# A minibinder against a bacterial azoreductase

The target was a bacterial FMN-dependent NADPH-azoreductase, a flavin enzyme that reduces azo compounds.

Target sequence: MQPTDPLRVAIIIGSTRAQRFGPTVATWFHGHARAHGGLDLDLIDLADVGLSDVLDETDAATDSLAPRLAGADAFVIVSPEYNRGYPAPLKTAIDSYVDEWKAKPIAFVSYGGVSGGLRAVEQLRQVFGELHAITIRNTVSFHSCWNRFDDAGRPLDAAGAEAAATALLHQLTWWARALHDARATRPYAH

Starting sequence of the 91-residue minibinder: SAPVERVLQELVQAAVESGENLTPEQFRELMKQWMREFAARKEAEAAATGSESAASAARSVLYWMGDMSDSDWRELYEDFQERLQKAREAQ

The two are predicted to dock like this:
Amino acid sequence: MQPTDPLRVAIIIGSTRAQRFGPTVATWFHGHARAHGGLDLDLIDLADVGLSDVLDETDAATDSLAPRLAGADAFVIVSPEYNRGYPAPLKTAIDSYVDEWKAKPIAFVSYGGVSGGLRAVEQLRQVFGELHAITIRNTVSFHSCWNRFDDAGRPLDAAGAEAAATALLHQLTWWARALHDARATRPYAH
Amino acid sequence: SAPVERVLQELVQAAVESGENLTPEQFRELMKQWMREFAARKEAEAAATGSESAASAARSVLYWMGDMSDSDWRELYEDFQERLQKAREAQ
């Protein structure tokens, strides 16, 4: 990859309930990331993918998502906190792949009650660590999130949310470029 | 203000006026009912005026209602109780 080539960032919506706030949060973050510039964005809604929790490698849904994950240089996981954990469909997606996560950075955009989804994030860090990914320090979190978005689905504290998202993207792209270059010169074989 | 917060404040005001106390389960069912009613009013407003803001407000409360976990409902109930207590003390 040339130093000026855009990094490929997959933004994954982890909730799949029929009615959910994940797409609103992800759409806001995607818009900010697009305005940030220099990124090739892939917005992946797991509700549209339809992965089976049987983890069958011959599944068409699993096969269709694989190149989108393999081609990503970095991931942003958009996730609620359900009962101090993360959504089951997100775990299914994570468990369906192995090499696609390795030696790549993961960032989190979370939402929830008092915790802002950060308890779910801490559990996910352990999961991605097992899969040889790096989770970055900076996050975006929306605490008591039912009070944080206006009628149009935008954060009420736009400046604070945008600053957190910008800091996340600066850190994520630093790791993504470093790890992309490392994989290109020293393939990750662990 | 956030659409869910506006519905919450309406329910607080109704509880002040009635003098009733709600259990967590009664709160959850009434809050769901009032969120649905809020969404219906906003959908009607959007249909009458073409307002995208009204359409989005309707979607917001329905999406939150669908995405809330049991612990989120408990935390919203606690927020309701805190607001109700403050409103009663201000009388």

The site on the target consisted mostly of loops, with contributions from helices and strands. It presented aromatic side chains (Phe21, Tyr82, Tyr111, Trp146), charged ones (Arg17, Arg20, Asp151) and accessible backbone groups. All structures and binding outcomes below were computed predictions, with no experimental measurements behind them. Each candidate was made from, and compared with, the best design so far, called the reference.

## Candidate 1: W64E

Predicted binding with W64E worsened. Trp64, in binder helix 3, had rested against the target's Phe21, Cys145 and Trp146, whereas the variant could not be placed reliably. A carboxylate was probably costly to bury among these largely nonpolar side chains.

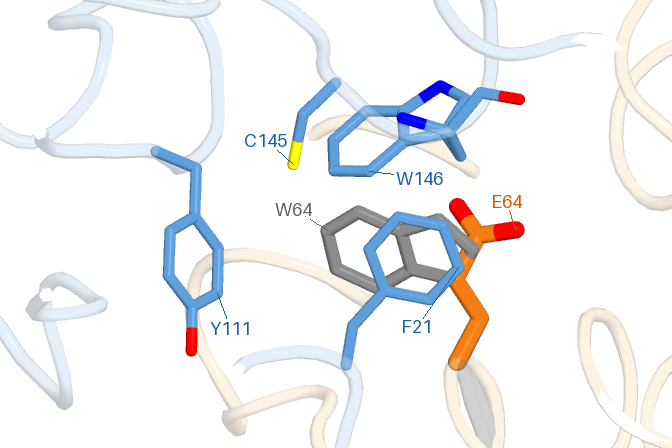
W64E near target Phe21, Cys145 and Trp146, with the old side chain gray, the new one orange and target residues blue. In every panel, a dashed line is a polar contact in that particular model; the text goes by what most predictions agree on, which may be fewer bonds.

## Candidate 2: D72Q

The D72Q variant was expected to bind more weakly than the reference. Asp72, in binder helix 4, had lain against target Trp146. Glutamine added length and removed charge, but without a dependable model of the complex, the cause remained open.

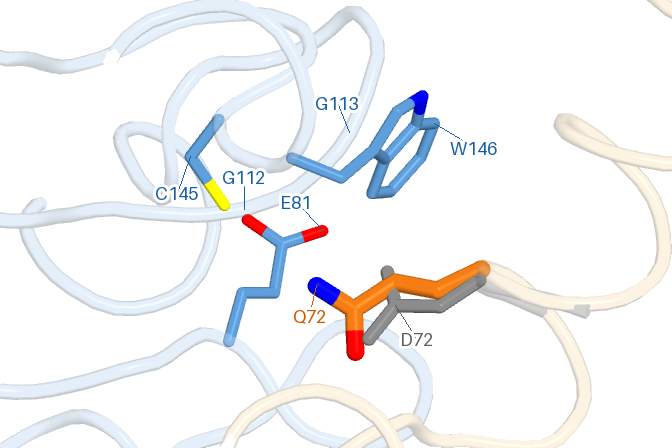
D72Q overlaid on the reference pose, near target Glu81, Gly113 and Trp146.

## Candidate 3: S1Y and E5L

Set against the reference, the variant with S1Y and E5L bound more weakly in the prediction. The binder's terminal Ser1 had only grazed target Asp151, while Glu5 in helix 1 had met target Asn147. No trustworthy pose emerged. More hydrophobic residues may have suited these polar neighbours poorly, though neither substitution was tested alone.

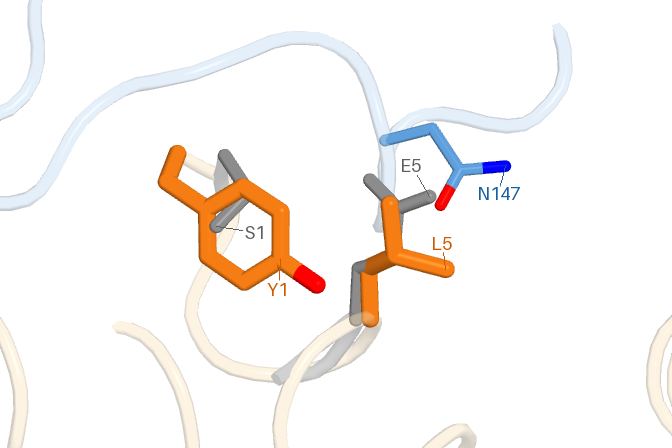
S1Y and E5L with target Asn147.

## Candidate 4: D67Q and D72N

Introducing D67Q and D72N brought a decline in predicted binding. Asp67, in binder helix 3, had hydrogen-bonded to the target's Tyr82, Tyr111 and Phe21 backbone, and binder Asp72 had touched target Trp146. The variant's placement was uncertain. A carboxylate plausibly accepted those bonds better than a longer, neutral amide, but D72N may also have contributed.

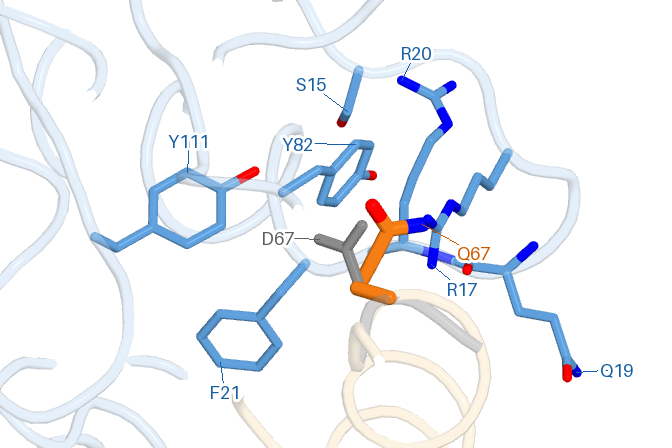
D67Q overlaid on the reference pose, among target Arg20, Phe21, Tyr82 and Tyr111.

## Candidate 5: W64M

Put simply, W64M was predicted to make the binder hold the target more tightly. Methionine kept tryptophan's contacts with target Phe21, Cys145 and Trp146. Elsewhere, binder Pro3 reached target Asp150, and binder Tyr63 and Asp67 gained hydrogen bonds to the target backbone at Phe21 and Gly22, respectively. A slimmer, flexible side chain that, unlike glutamate, remained nonpolar may have let helix 3 settle closer. This candidate became the reference.

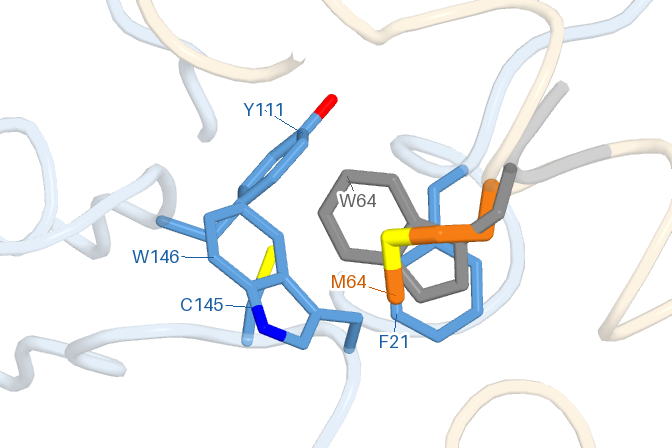
W64M beside target Phe21, Tyr111, Cys145 and Trp146.

## Candidate 6: L76H

Computed binding with L76H worsened sharply. Leu76, in binder helix 4, had leaned on target Trp146, and the variant had no convincing bound arrangement. Polar histidine was presumably a poor replacement for an aliphatic surface against the indole ring.

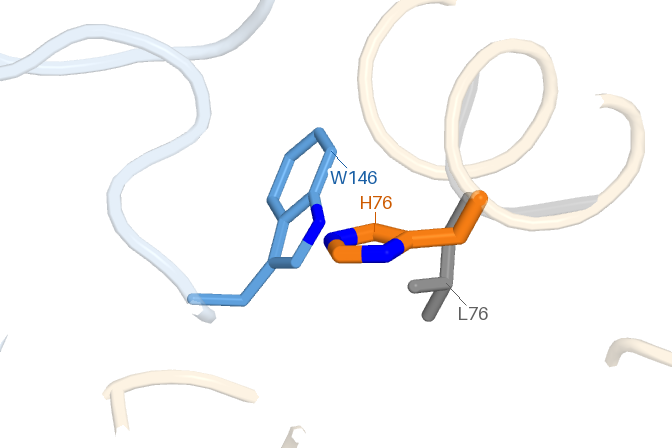
L76H overlaid on the reference pose, beside target Trp146.

## Candidate 7: Y63N

The Y63N variant was expected to bind far more strongly than the reference. Like tyrosine, asparagine at this helix 3 position lay against target Arg20 and Phe21. Its backbone hydrogen bond to Phe21 dropped out, as did binder Pro3's contact with target Asp150, so the contacts did not explain the gain. Relief of crowding was one possibility. Y63N was carried forward.

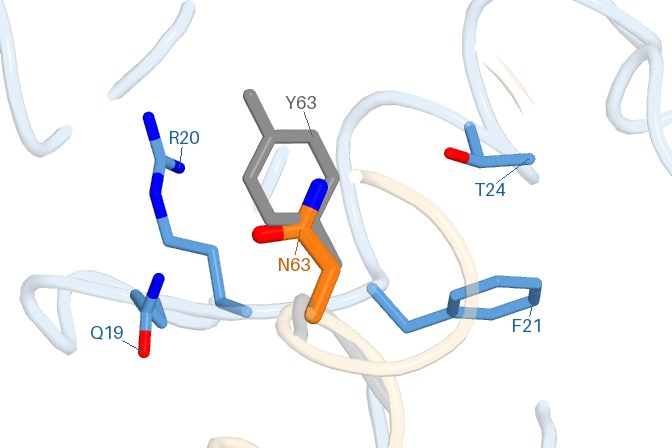
Y63N beside target Gln19, Arg20, Phe21 and Thr24.

## Candidate 8: S53E

Set against the reference, the S53E variant bound about equally in the prediction. Ser53, in binder helix 3, had scarcely reached target Asp151; glutamate made fuller contact but brought like charges together. The effects may have cancelled, and the substitution was not kept.

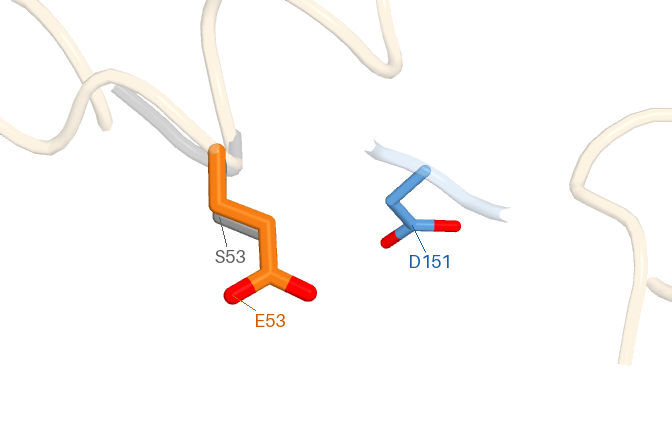
S53E beside target Asp151.

## Candidate 9: L62V

Introducing L62V brought a large decline in predicted binding. Both side chains merely brushed target Gln19, yet binder Met68, Ser69 and Asp79 lost their respective interactions with target Arg17, Tyr82 and Asn147. Valine, being beta-branched and less suited to helices, may have disturbed helix 3 and the segments following it.

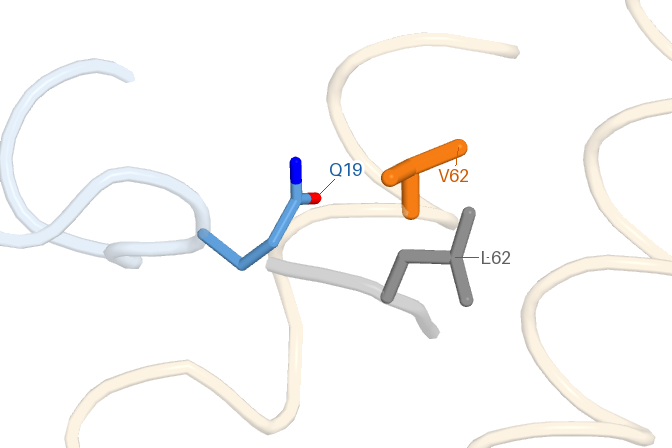
L62V beside target Gln19.

## Candidate 10: M68D and D72I

Together, M68D and D72I were predicted to make the binder hold much less tightly. Met68, in the loop after binder helix 3, and Asp72 had both touched target Trp146. The Met68 backbone had also hydrogen-bonded to target Arg17, and Asp72 to the backbone of target Gly113. The variant could not be positioned with confidence. Either the new charge near the indole or the lost hydrogen-bond acceptor could have been responsible.

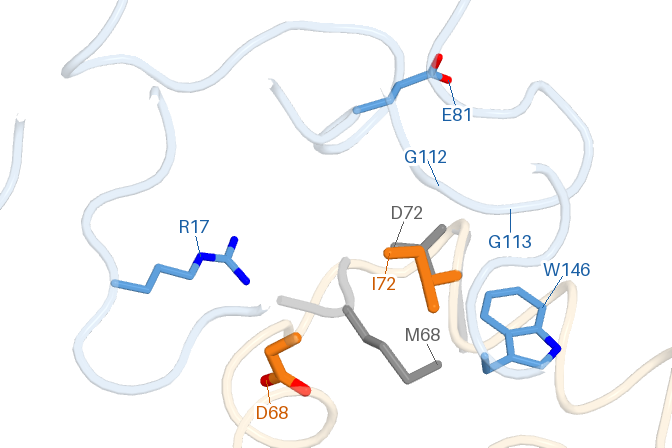
M68D and D72I overlaid on the reference pose, near target Arg17, Gly113 and Trp146.

## Candidate 11: A57H

Modelled binding with A57H worsened greatly. Ala57, in binder helix 3, had sat against target Asp151, close enough for their backbones to hydrogen-bond. The variant gave no reliable pose, and so close an approach probably left little room for an imidazole ring.

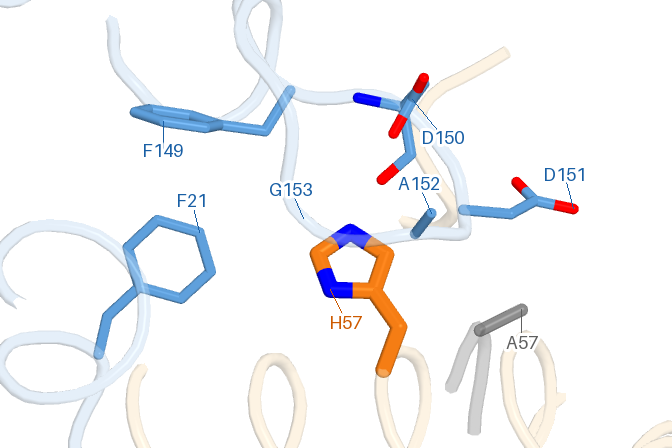
A57H overlaid on the reference pose, near target Phe21 and the Phe149–Gly153 loop.

## Candidate 12: L76Y

The L76Y variant was expected to bind far more weakly than the reference. Tyrosine still met target Trp146, but binder Glu75 lost contact with that ring, and binder Asp79 lost its hydrogen bond to target Asn147. Taken with L76H, this suggested that rigid, partly polar rings fitted here less well than leucine.

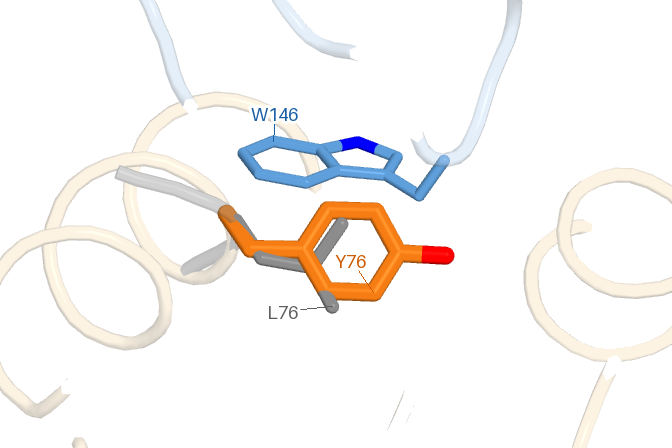
L76Y beside target Trp146.

## Candidate 13: S60V

Set against the reference, the S60V variant bound more tightly in the prediction. Ser60, in binder helix 3, had lightly touched target Phe21 and Asp150. Valine extended that light contact to target Asp151, Ala152 and Gly153, and binder Pro3 regained target Asp150. Modest nonpolar bulk may have filled a gap along the loop. S60V joined the reference.

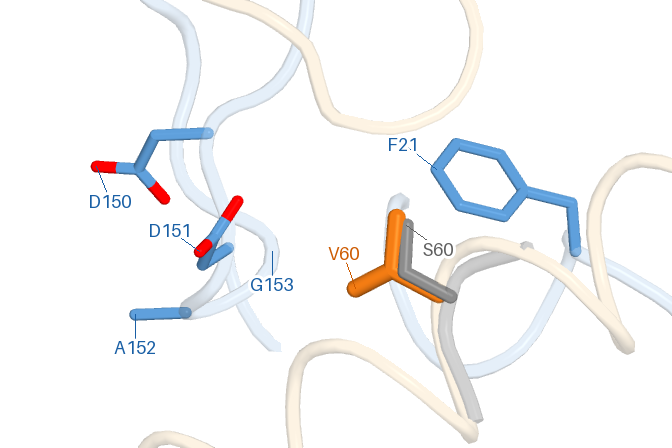
S60V beside target Phe21 and Asp150–Gly153.

## Candidate 14: E75F

Introducing E75F brought a decline in computed binding. Phenylalanine preserved this helix 4 position's packing against target Val114 and Trp146, but lacked glutamate's hydrogen bond to the Val114 backbone. Binder Asp67, Ser69 and Asp79 also lost their respective interactions with target Ser15, Tyr82 and Asn147. Packing apparently could not replace a polar anchor.

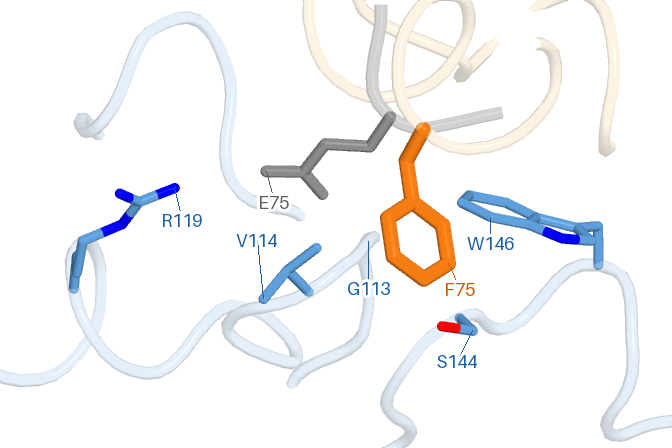
E75F near target Gly113, Val114, Arg119 and Trp146.

## Candidate 15: R83S

Put simply, R83S was predicted to leave the binder holding about as before. Arg83, in binder helix 4, had only skimmed target Asn147, and serine made no lasting contact. Binder Glu75 gained contact with target Gly113, while binder Asp79 lost its bond to Asn147. The position seemed peripheral, and arginine was retained.

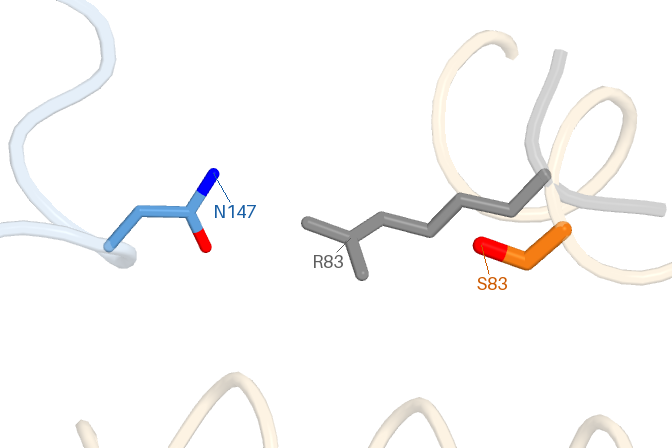
R83S near target Asn147.

## Candidate 16: P3R

Predicted binding with P3R worsened sharply. Pro3, in binder helix 1, had nestled against target Asp150 and Asp151; arginine, despite its complementary charge, engaged neither steadily. Binder Val60 gained packing against Asp151, but binder Arg6 lost its salt bridge there, and binder Ala2 and Glu75 parted from target Asn147 and Trp146. Proline's compact, rigid shape may have positioned the start of the helix.

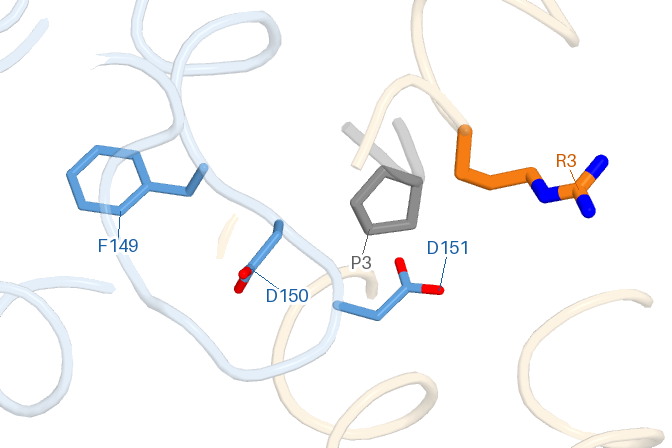
P3R near target Phe149, Asp150 and Asp151.

## Candidate 17: M68F and E75D

The variant with M68F and E75D was expected to bind more strongly than the reference. In the binder's loop, Phe68 kept the backbone bond to target Arg17 and the contact with target Trp146. Binder Asp75 kept glutamate's interactions, including the bond to the target's Val114 backbone, and also met target Gly113.

Binder Glu5 and Ser69 gained hydrogen bonds to the target backbone at Trp146 and Asn83, and binder Met64 reached target Phe149, although binder Asp72 left Trp146. Aromatic packing and a shorter acid may have allowed a closer fit, but their contributions could not be separated. Both were kept.

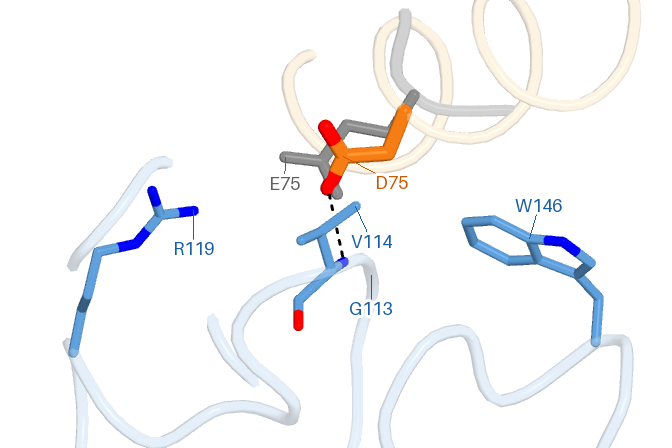
E75D near target Gly113, Val114, Arg119 and Trp146.

## The highest-ranked design

Candidate 17, carrying S60V, Y63N, W64M, M68F and E75D, ranked best. Its interface was modelled with confidence, and its predicted binding was far better than that of the starting design.

Final sequence: SAPVERVLQELVQAAVESGENLTPEQFRELMKQWMREFAARKEAEAAATGSESAASAARVVLNMMGDFSDSDWRDLYEDFQERLQKAREAQ

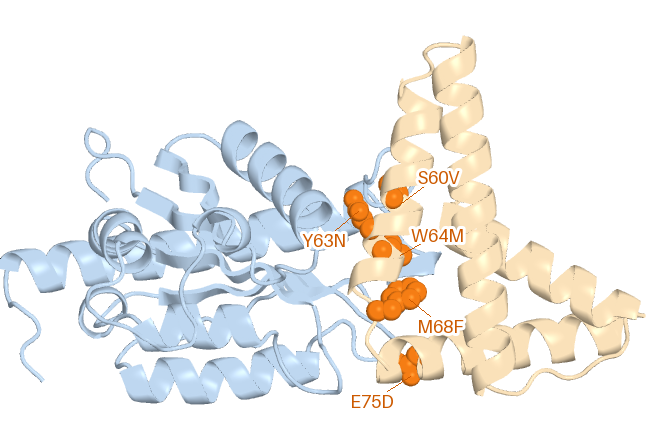
The final complex, with the target pale blue, the binder pale orange and side chains differing from the start as orange spheres.

## What the target wanted from a binder

The predictions favored nonpolar packing around target Trp146, supplied by binder Val4, Met64, Phe68 and Leu76, with Met64 also covering target Phe21. Fit seemed to matter more than size: methionine outranked tryptophan at binder position 64, asparagine outranked tyrosine at 63, and valine outranked serine at 60.

Around this patch, the favored designs used acidic side chains as hydrogen-bond acceptors. Binder Asp67 engaged target Ser15, Tyr82, Tyr111 and nearby backbone, while binder Asp72 and Asp75 held the target backbone at Gly113 and Val114. Near target Asp151, the predictions favored compact binder residues, Pro3 and Ala57, alongside a salt bridge from Arg6.

On the binder, they disfavored an acid at 64, polar rings at 76, large side chains at 3 and 57, glutamine at 72 and phenylalanine at 75. They also favored keeping Leu62 over valine, even though it hardly touched the target.